Q: A tryptophan sits in a loop at the very tail of the target, a DivIVA domain-containing protein from Saccharothrix. How does this 94-residue minibinder meet it?

Target: MSFTSHAGKVRDPTLPHAHRVSALKSCVQLYHPLGFQETLEFLRTTAGRFERDENALLAALEVLEQSRAAWQAAVAEYAERRRAEKRAGSRVPREPNPYRPTRWYG

Starting binder: MRAVARAARRLSPSERREVRRIVNAIVRFLRRARRAPLSRAEVRYVLAMIRHEPKRLSRRLGRFGRALLREFDATPPGISSKLRFFERVERIFQ

In silico complex, binder last:
């Protein structure tokens, strides 16, 4: 299930709150810039007690989405640069792939 | 930075506690990021995650939030420079 699908569940007020919280944790599994626990702790501390508070839950998702959008933009920029490098005959990337599977994929 | 400190004096006790909690969390997160072998792209989305807080505060805490966001954006992009910035902010709320 994709990050976007889980994020939809977080926003779905017809679901039990516990299920919406589980969906947020699934979003973090699919995108955690410094690791799952570190990212989750940051969200809990800055957005508040999302386990109990709907506003905190939605705020936490917004934080995560802003960071993920920046990551996706970096991936798109890299892909465009790679296409240009390949058209110019360069086999070896001039920059490291930001999409490398060292921490997460979302 | 003087604008951030001046505006901080106008915050209520509960607002000061909220800001202190958020800044402490950011400082801890950036200290972990400094220890990690991050690519330039990874630094970007770590900083985008951090920036959400000054952006949110700029909508809620008036002059303080706007000054914080302005100074954050004026600080050079990088884990260490942003960390030093937030450590200075943290000291305002000691």
């Amino acid at each position: 299930m994709s990050f976007t699908s889980h994020a939809g569940k977080v926003r779905d007020p017809t679901l039990p709150h516990a299920h919406r919280v589980s969906a947020l944790k699934s979003c973090v599994q699919l995108y955690h810039p410094l690791g799952f626990q570190e990212t989750l702790e940051f969200l809990r501390t800055t957005a508040g007690r999302f386990e109990r508070d709907e506003n905190a839950l939605l705020a936490a998702l917004e934080v995560l989405e802003q960071s993920r959008a920046a990551w996706q933009a970096a991936v798109a920029e890299y892909a465009e640069r790679r296409r240009a490098e390949k058209r110019a005959g360069s086999r070896v990337p001039r920059e490291p792939n930001p999409y490398r599977p060292t921490r997460w994929y979302g | 930075m003087r604008a951030v400190a001046r505006a901080a004096r106008r915050l209520s006790p509960s607002e000061r506690r909220e800001v202190r909690r958020i800044v402490n969390a950011i400082v801890r997160f950036l200290r972990r990021a400094r220890r990690a072998p991050l690519s330039r792209a990874e630094v970007r989305y770590v900083l985008a995650m951090i920036r959400h807080e000054p952006k949110r505060l700029s909508r809620r805490l008036g002059r303080f939030g706007r000054a914080l966001l302005r100074e954050f954006d004026a600080t050079p992009p990088g884990i260490s420079s942003k960390l030093r910035f937030f450590e200075r902010v943290e000291r305002i709320f000691q």

A: That tryptophan, W104, meets binder Y45 in helix 3. This helix also lies along target F42, V63 and S67, while binder helix 2 covers target L34 and F42. Every structure and binding outcome here is computed, not measured. Each trial mutates the best binder so far, called the reference.

Q: Is the binder predicted to be worse after H52G+E53V than the starting design?

A: No, it is predicted to bind far better, and becomes the reference. H52 rested against target E62, V63 and Q66, whereas glycine only grazes the last two. V53 gives up the glutamate's hydrogen bond to target T46 but lies against both T46 and F42. Binder R56 now reaches target A59, and binder R59 pairs with target E62. Removing bulk and charge from a fairly nonpolar patch plausibly helps, though neither mutation is tested alone.

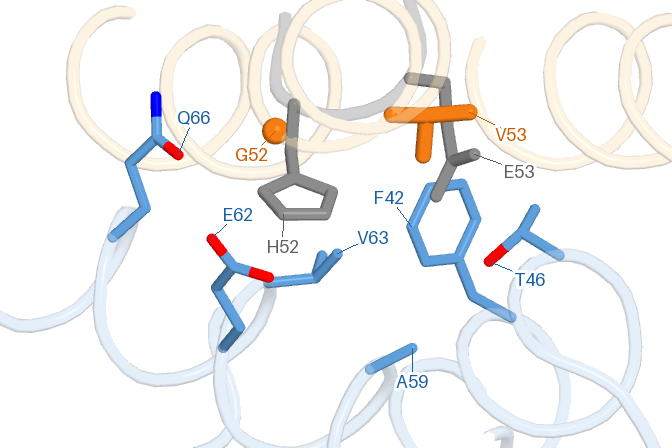
H52G+E53V near target F42, T46, V63 and Q66, with old side chains gray, new ones orange and target residues blue. In every panel, a dashed line is a polar contact in that particular model; the text follows the consensus of the predictions, so the two can differ.

Q: Good or bad for binding: A33G+R40K+V46E?

A: Very bad, by prediction, and no reliable complex emerges. In the reference, A33 touches target L34, R40 forms a salt bridge with target E95, and V46 skims target P33 and L34. A charge beside those nonpolar residues could be costly, as could a helix-loosening glycine, but the effects cannot be separated.

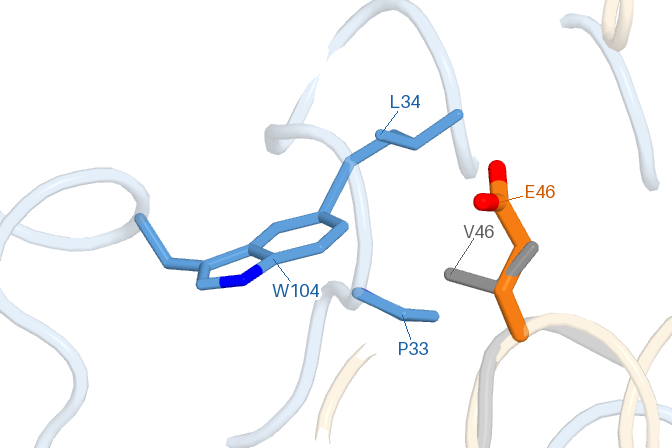
V46E laid onto the reference pose, with target P33, L34 and W104.

Q: What is the outlook for complex formation with P37Q+A48Y+V53L?

A: It is predicted to be strongly disfavoured. Q37 brushes target R100, Y48 leans on target A70, and L53 adds target V63 to the valine's F42 and T46. The new contacts do not explain the drop, though larger side chains at 48 and 53 may crowd the helices.

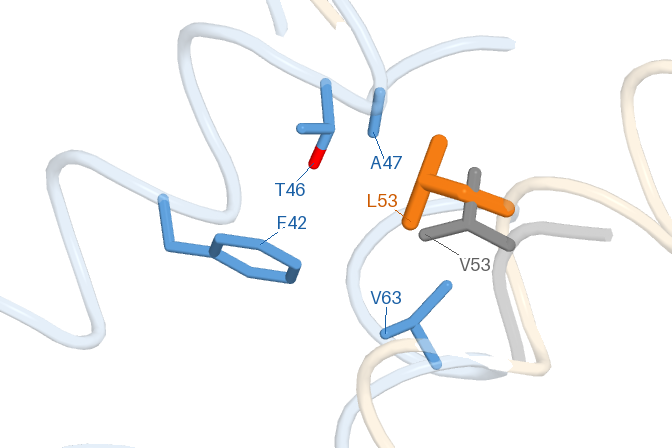
V53L among target F42, T46, A47 and V63.

Q: Does predicted binding rise after R32A?

A: No, it stays flat. The arginine lay against target E38 and formed a salt bridge with it, while alanine makes no lasting contact. That bridge appears dispensable, perhaps because water competes well for both charges.

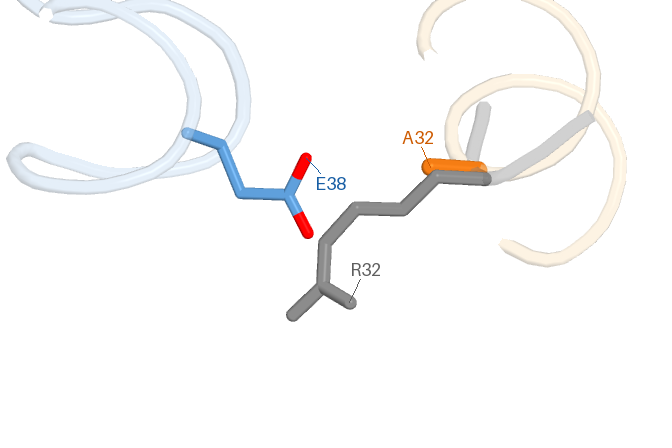
R32A beside target E38.

Q: Does R40H+A48V make a worse binder than the reference?

A: No, it is predicted to bind about the same. H40 loses the salt bridge to target E95, while V48 settles against target Q66, S67 and A70, which alanine only skimmed. Either both changes are minor or they offset each other.

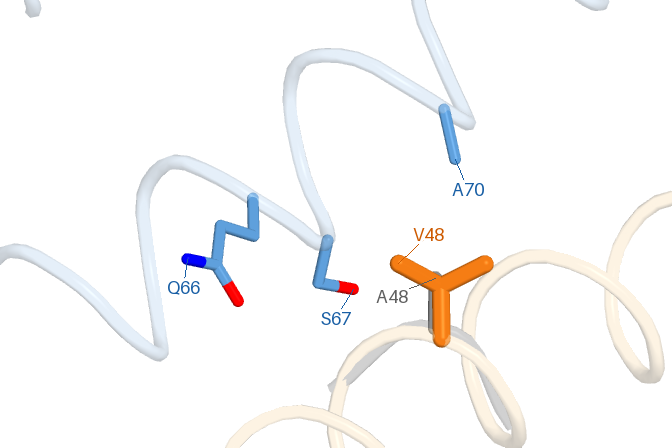
A48V facing target Q66, S67 and A70.

Q: Is A33L+R40F good or bad for binding?

A: Bad, in the prediction. L33 loses the alanine's contact with target L34, F40 cannot pair with target E95, and binder I26 comes away from target F42. Since the previous trial tolerates losing that bridge, an oversized residue at 33 is a reasonable suspect, though unproven.

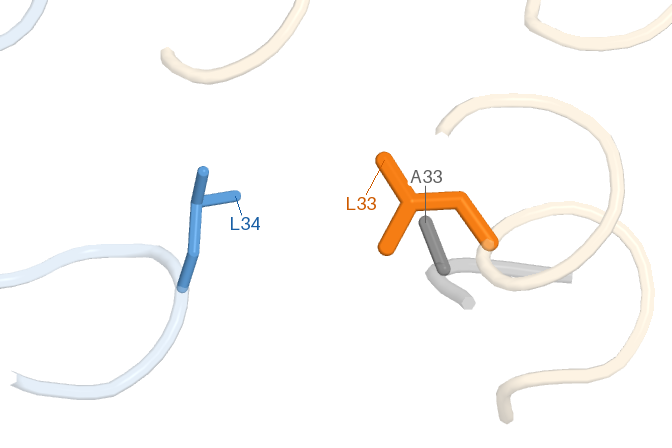
A33L beside target L34.

Q: How is A48G expected to affect complex formation?

A: The complex is predicted to be strongly disfavoured. Glycine, like alanine, only grazes target Q66, S67 and A70, but binder Y45 loses its contact with A70. So small a contact change hardly accounts for the result. Glycine may destabilize this stretch of helix or leave a gap where the methyl group sat.

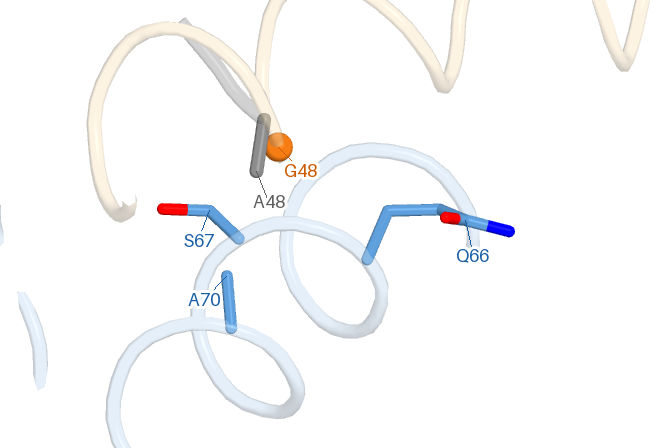
A48G opposite target Q66, S67 and A70.

Q: Does binding rise after G52S?

A: No, it is predicted to stay level. Serine sits more firmly against target V63 than glycine did, while binder R56 slips off target A59. There seems to be room for a small side chain here.

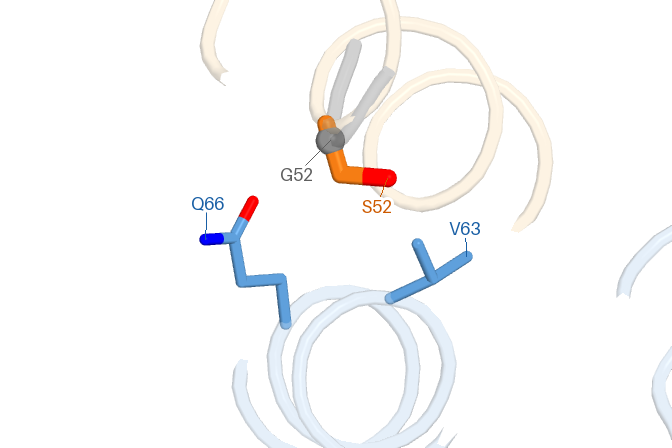
G52S near target V63 and Q66.

Q: Is the binder worse after L38I+R56S?

A: Yes, it is predicted to bind worse. L38 rested on target W104, which isoleucine only brushes. R56 lay against target A59, and serine hardly reaches it. Binder R32 also loses its bridge to target E38. Reduced nonpolar contact at either mutated position could be responsible.

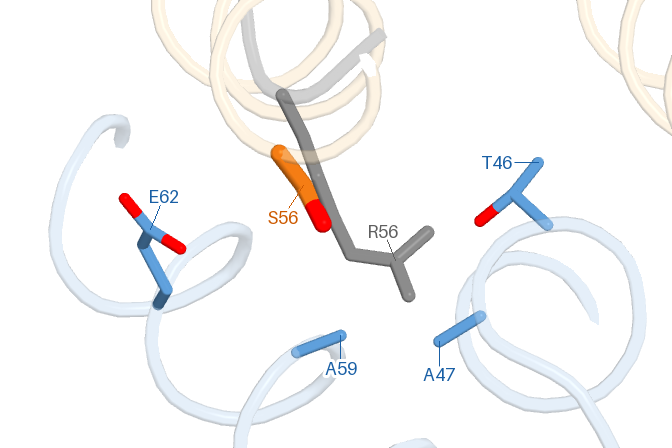
R56S with target T46, A47, A59 and E62.

Q: Good or bad for binding: R44Y+R59F?

A: Very bad, according to the prediction. R44 touched target A74 and paired with E77, and R59 paired with target E62. Y44 instead meets target P98 and Y99, while F59 only grazes E62. The binder shifts, and its Y45 loses the backbone hydrogen bond to target S67. New contacts, including one between binder R56 and E62, do not compensate. The original salt bridges may together hold helix 3 in register.

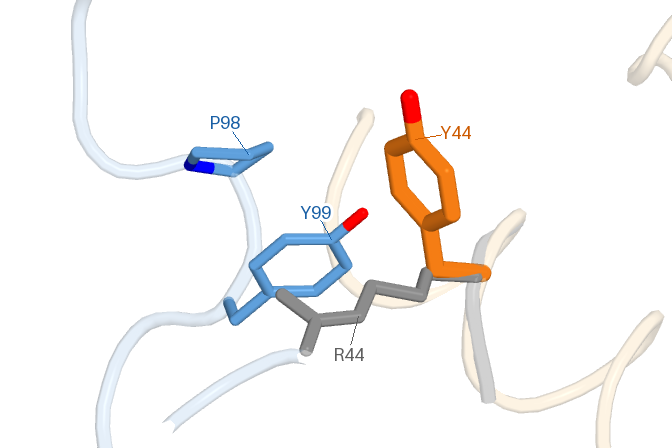
R44Y with target P98 and Y99, the old binder laid onto the new pose.

Q: What happens to complex formation with R21A+E42R?

A: It is predicted to be disfavoured. Position 21 only skims target T45 either way. E42 formed a salt bridge with target R103, whereas R42 lies against target W104 and hydrogen-bonds to the backbone of P33. Binder R40 also loses target E95. Reversing the charge near R103 is the likelier cause, although it is not isolated.

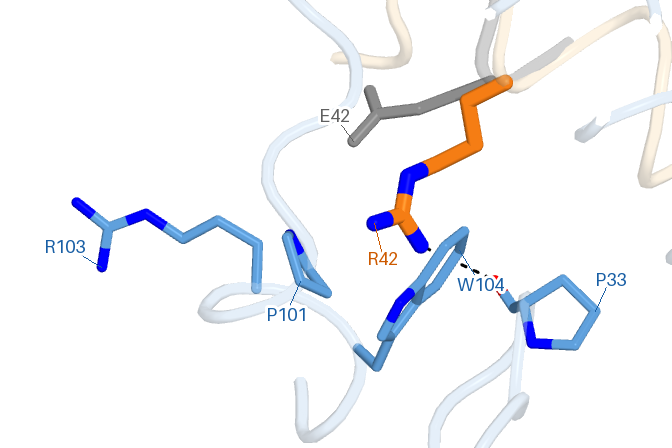
E42R among target P33, P101, R103 and W104.

Q: Does binding rise after F29L+Y45I+K55E?

A: Yes, it is predicted to rise, and this becomes the reference. L29 keeps the phenylalanine's contacts with target L34 and F42, leaves E38, and gains W104 and Y105. I45 retains target P33, W71 and the backbone hydrogen bond to S67, but not A70. E55 hydrogen-bonds to target Q66, which lysine only brushed, and binder E42 gains a hydrogen bond to target T102. The target's tail may fit more closely, but this trial alone cannot assign credit.

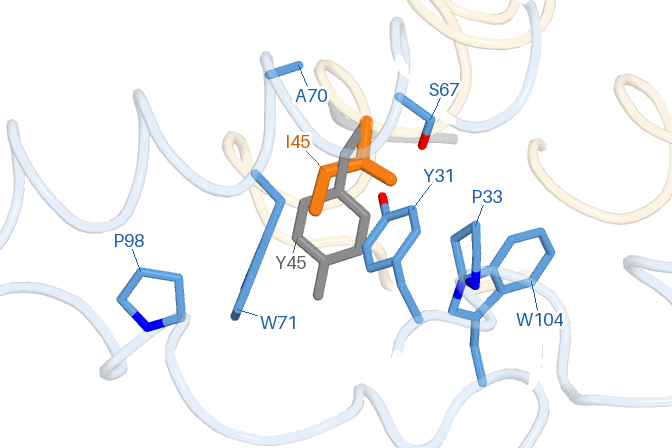
Y45I surrounded by target P33, S67, A70, W71 and W104.

Q: Is the binder worse after R56L than this reference?

A: No, it is predicted to bind better, and R56L is carried forward. The arginine hydrogen-bonded to the backbone of target T46 and A47 and lay against A47 and A59. Leucine keeps the contacts with both alanines, while binder R60 takes over bonding to the A47 backbone. This spot probably suits a nonpolar side chain that covers it without burying a charge.

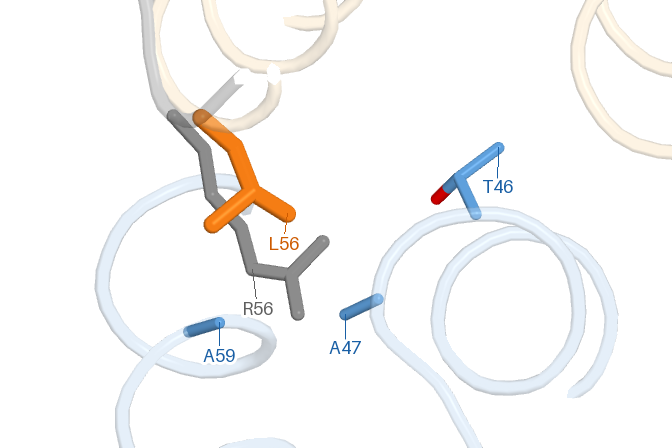
R56L beside target T46, A47 and A59.

Q: Is I45Y good or bad for binding?

A: Neither, by prediction. Tyrosine keeps the contact with target W71 and the backbone hydrogen bond to S67, and adds hydrogen bonds to target W104 and the backbone of P33. These bring no evident benefit, perhaps because they merely replace bonds to water.

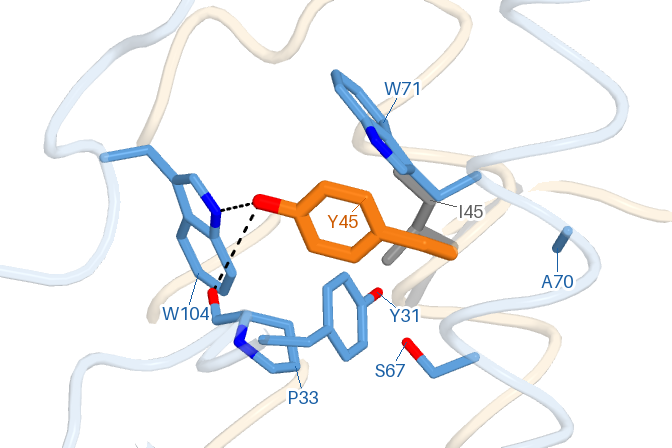
I45Y with target P33, S67, W71 and W104.

Q: How should E55K affect complex formation?

A: It is predicted to leave it essentially unaffected. The hydrogen bond to target Q66 gives way to a glancing contact, so neither that bond nor the sign of the charge seems important.

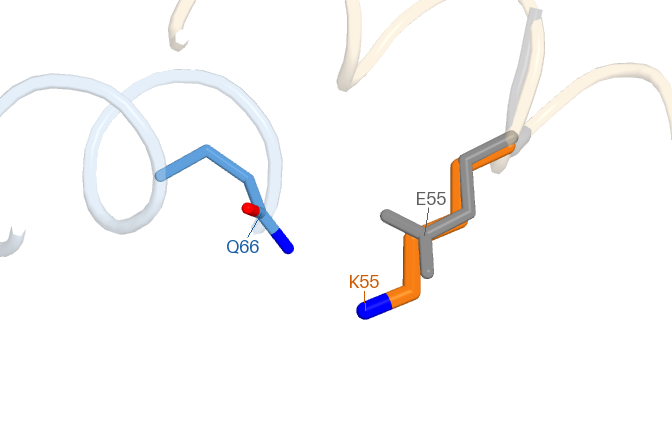
E55K next to target Q66.

Q: Does predicted binding rise after E42Q?

A: No, it stays flat. Glutamine keeps the hydrogen bond to the backbone of target T102, but loses the one to its side chain and the close contact with W104. A negative charge appears unnecessary here in this reference.

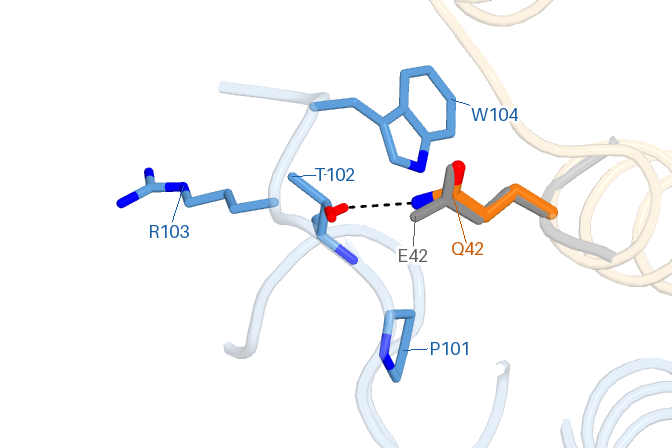
E42Q near target T102, R103 and W104.

Q: Does I45Y+E55K+E90R give a worse binder?

A: No, it is predicted to bind about the same. Y45 again hydrogen-bonds to target P33 and W104, K55 only brushes target Q66, and position 90 has no lasting target contact either way. With both reversions tolerated, F29L is the likeliest source of the gain from F29L+Y45I+K55E, though it is never tested alone.

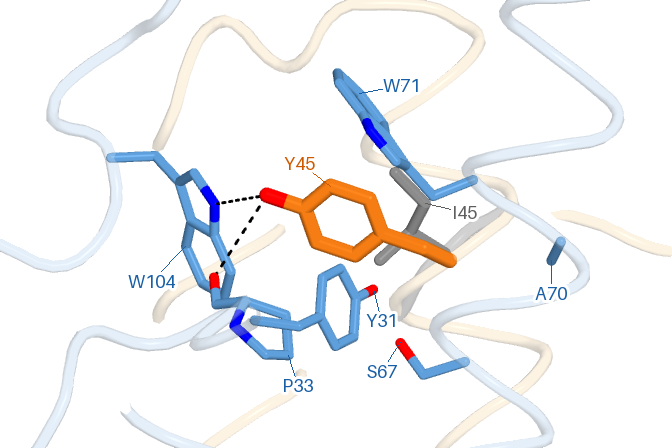
I45Y amid target Y31, P33, S67, A70, W71 and W104.

Q: Good or bad for binding: I45L+G52L+V53R?

A: Very bad, by prediction, with no dependable placement of the binder. In the reference, I45 meets target S67 and W71, G52 skims target V63 and Q66, and V53 lies against target F42 and T46. Bulk at 52 and a buried charge at 53 are plausible causes, but all the mutations come together.

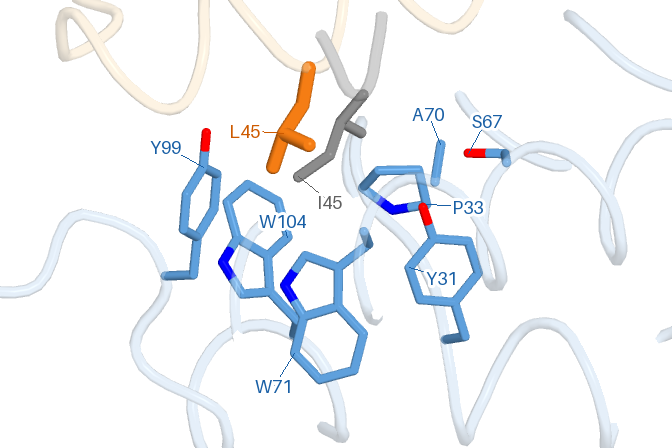
I45L with target P33, S67, W71 and W104.

Q: Which design is best overall?

A: The one carrying F29L+Y45I+H52G+E53V+K55E+R56L. It is predicted to bind far better than the start, with a confidently modelled interface.

Final binder: MRAVARAARRLSPSERREVRRIVNAIVRLLRRARRAPLSRAEVRIVLAMIRGVPELLSRRLGRFGRALLREFDATPPGISSKLRFFERVERIFQ

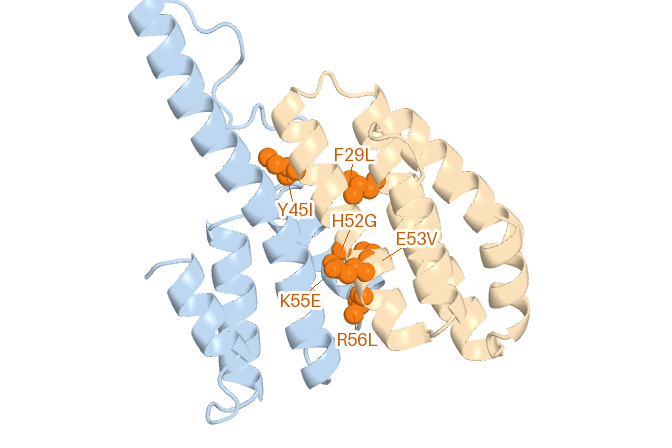
The final complex, with the target pale blue, the binder pale orange and side chains that differ from the start as orange spheres.

Q: What does this target want from a binder?

A: The predictions favor a close-fitting nonpolar core. Binder I26, L29, M49 and V53 cover target F42, and L56 covers target A47 and A59. Binder A33, A36, L38 and V46 gather around target W104, although most of these are never varied alone. Position 45, against target W71, accepts isoleucine or tyrosine. Position 52 does well with glycine or serine, and 48 with alanine or apparently valine.

Around that core, the predictions favor keeping R44 and R59 opposite target E77 and E62, and glutamate or glutamine at 42 beside target T102. The polar contacts of binder positions 32 and 55, and probably 40, look optional.

The clearest thing to avoid is glycine at 48. Evidence from combined mutations also counts against bulky residues at 33, 48 or 52, anything larger than valine at 53, charge at 46 or 53, arginine at 42, and aromatic replacements for the arginines at 44 and 59.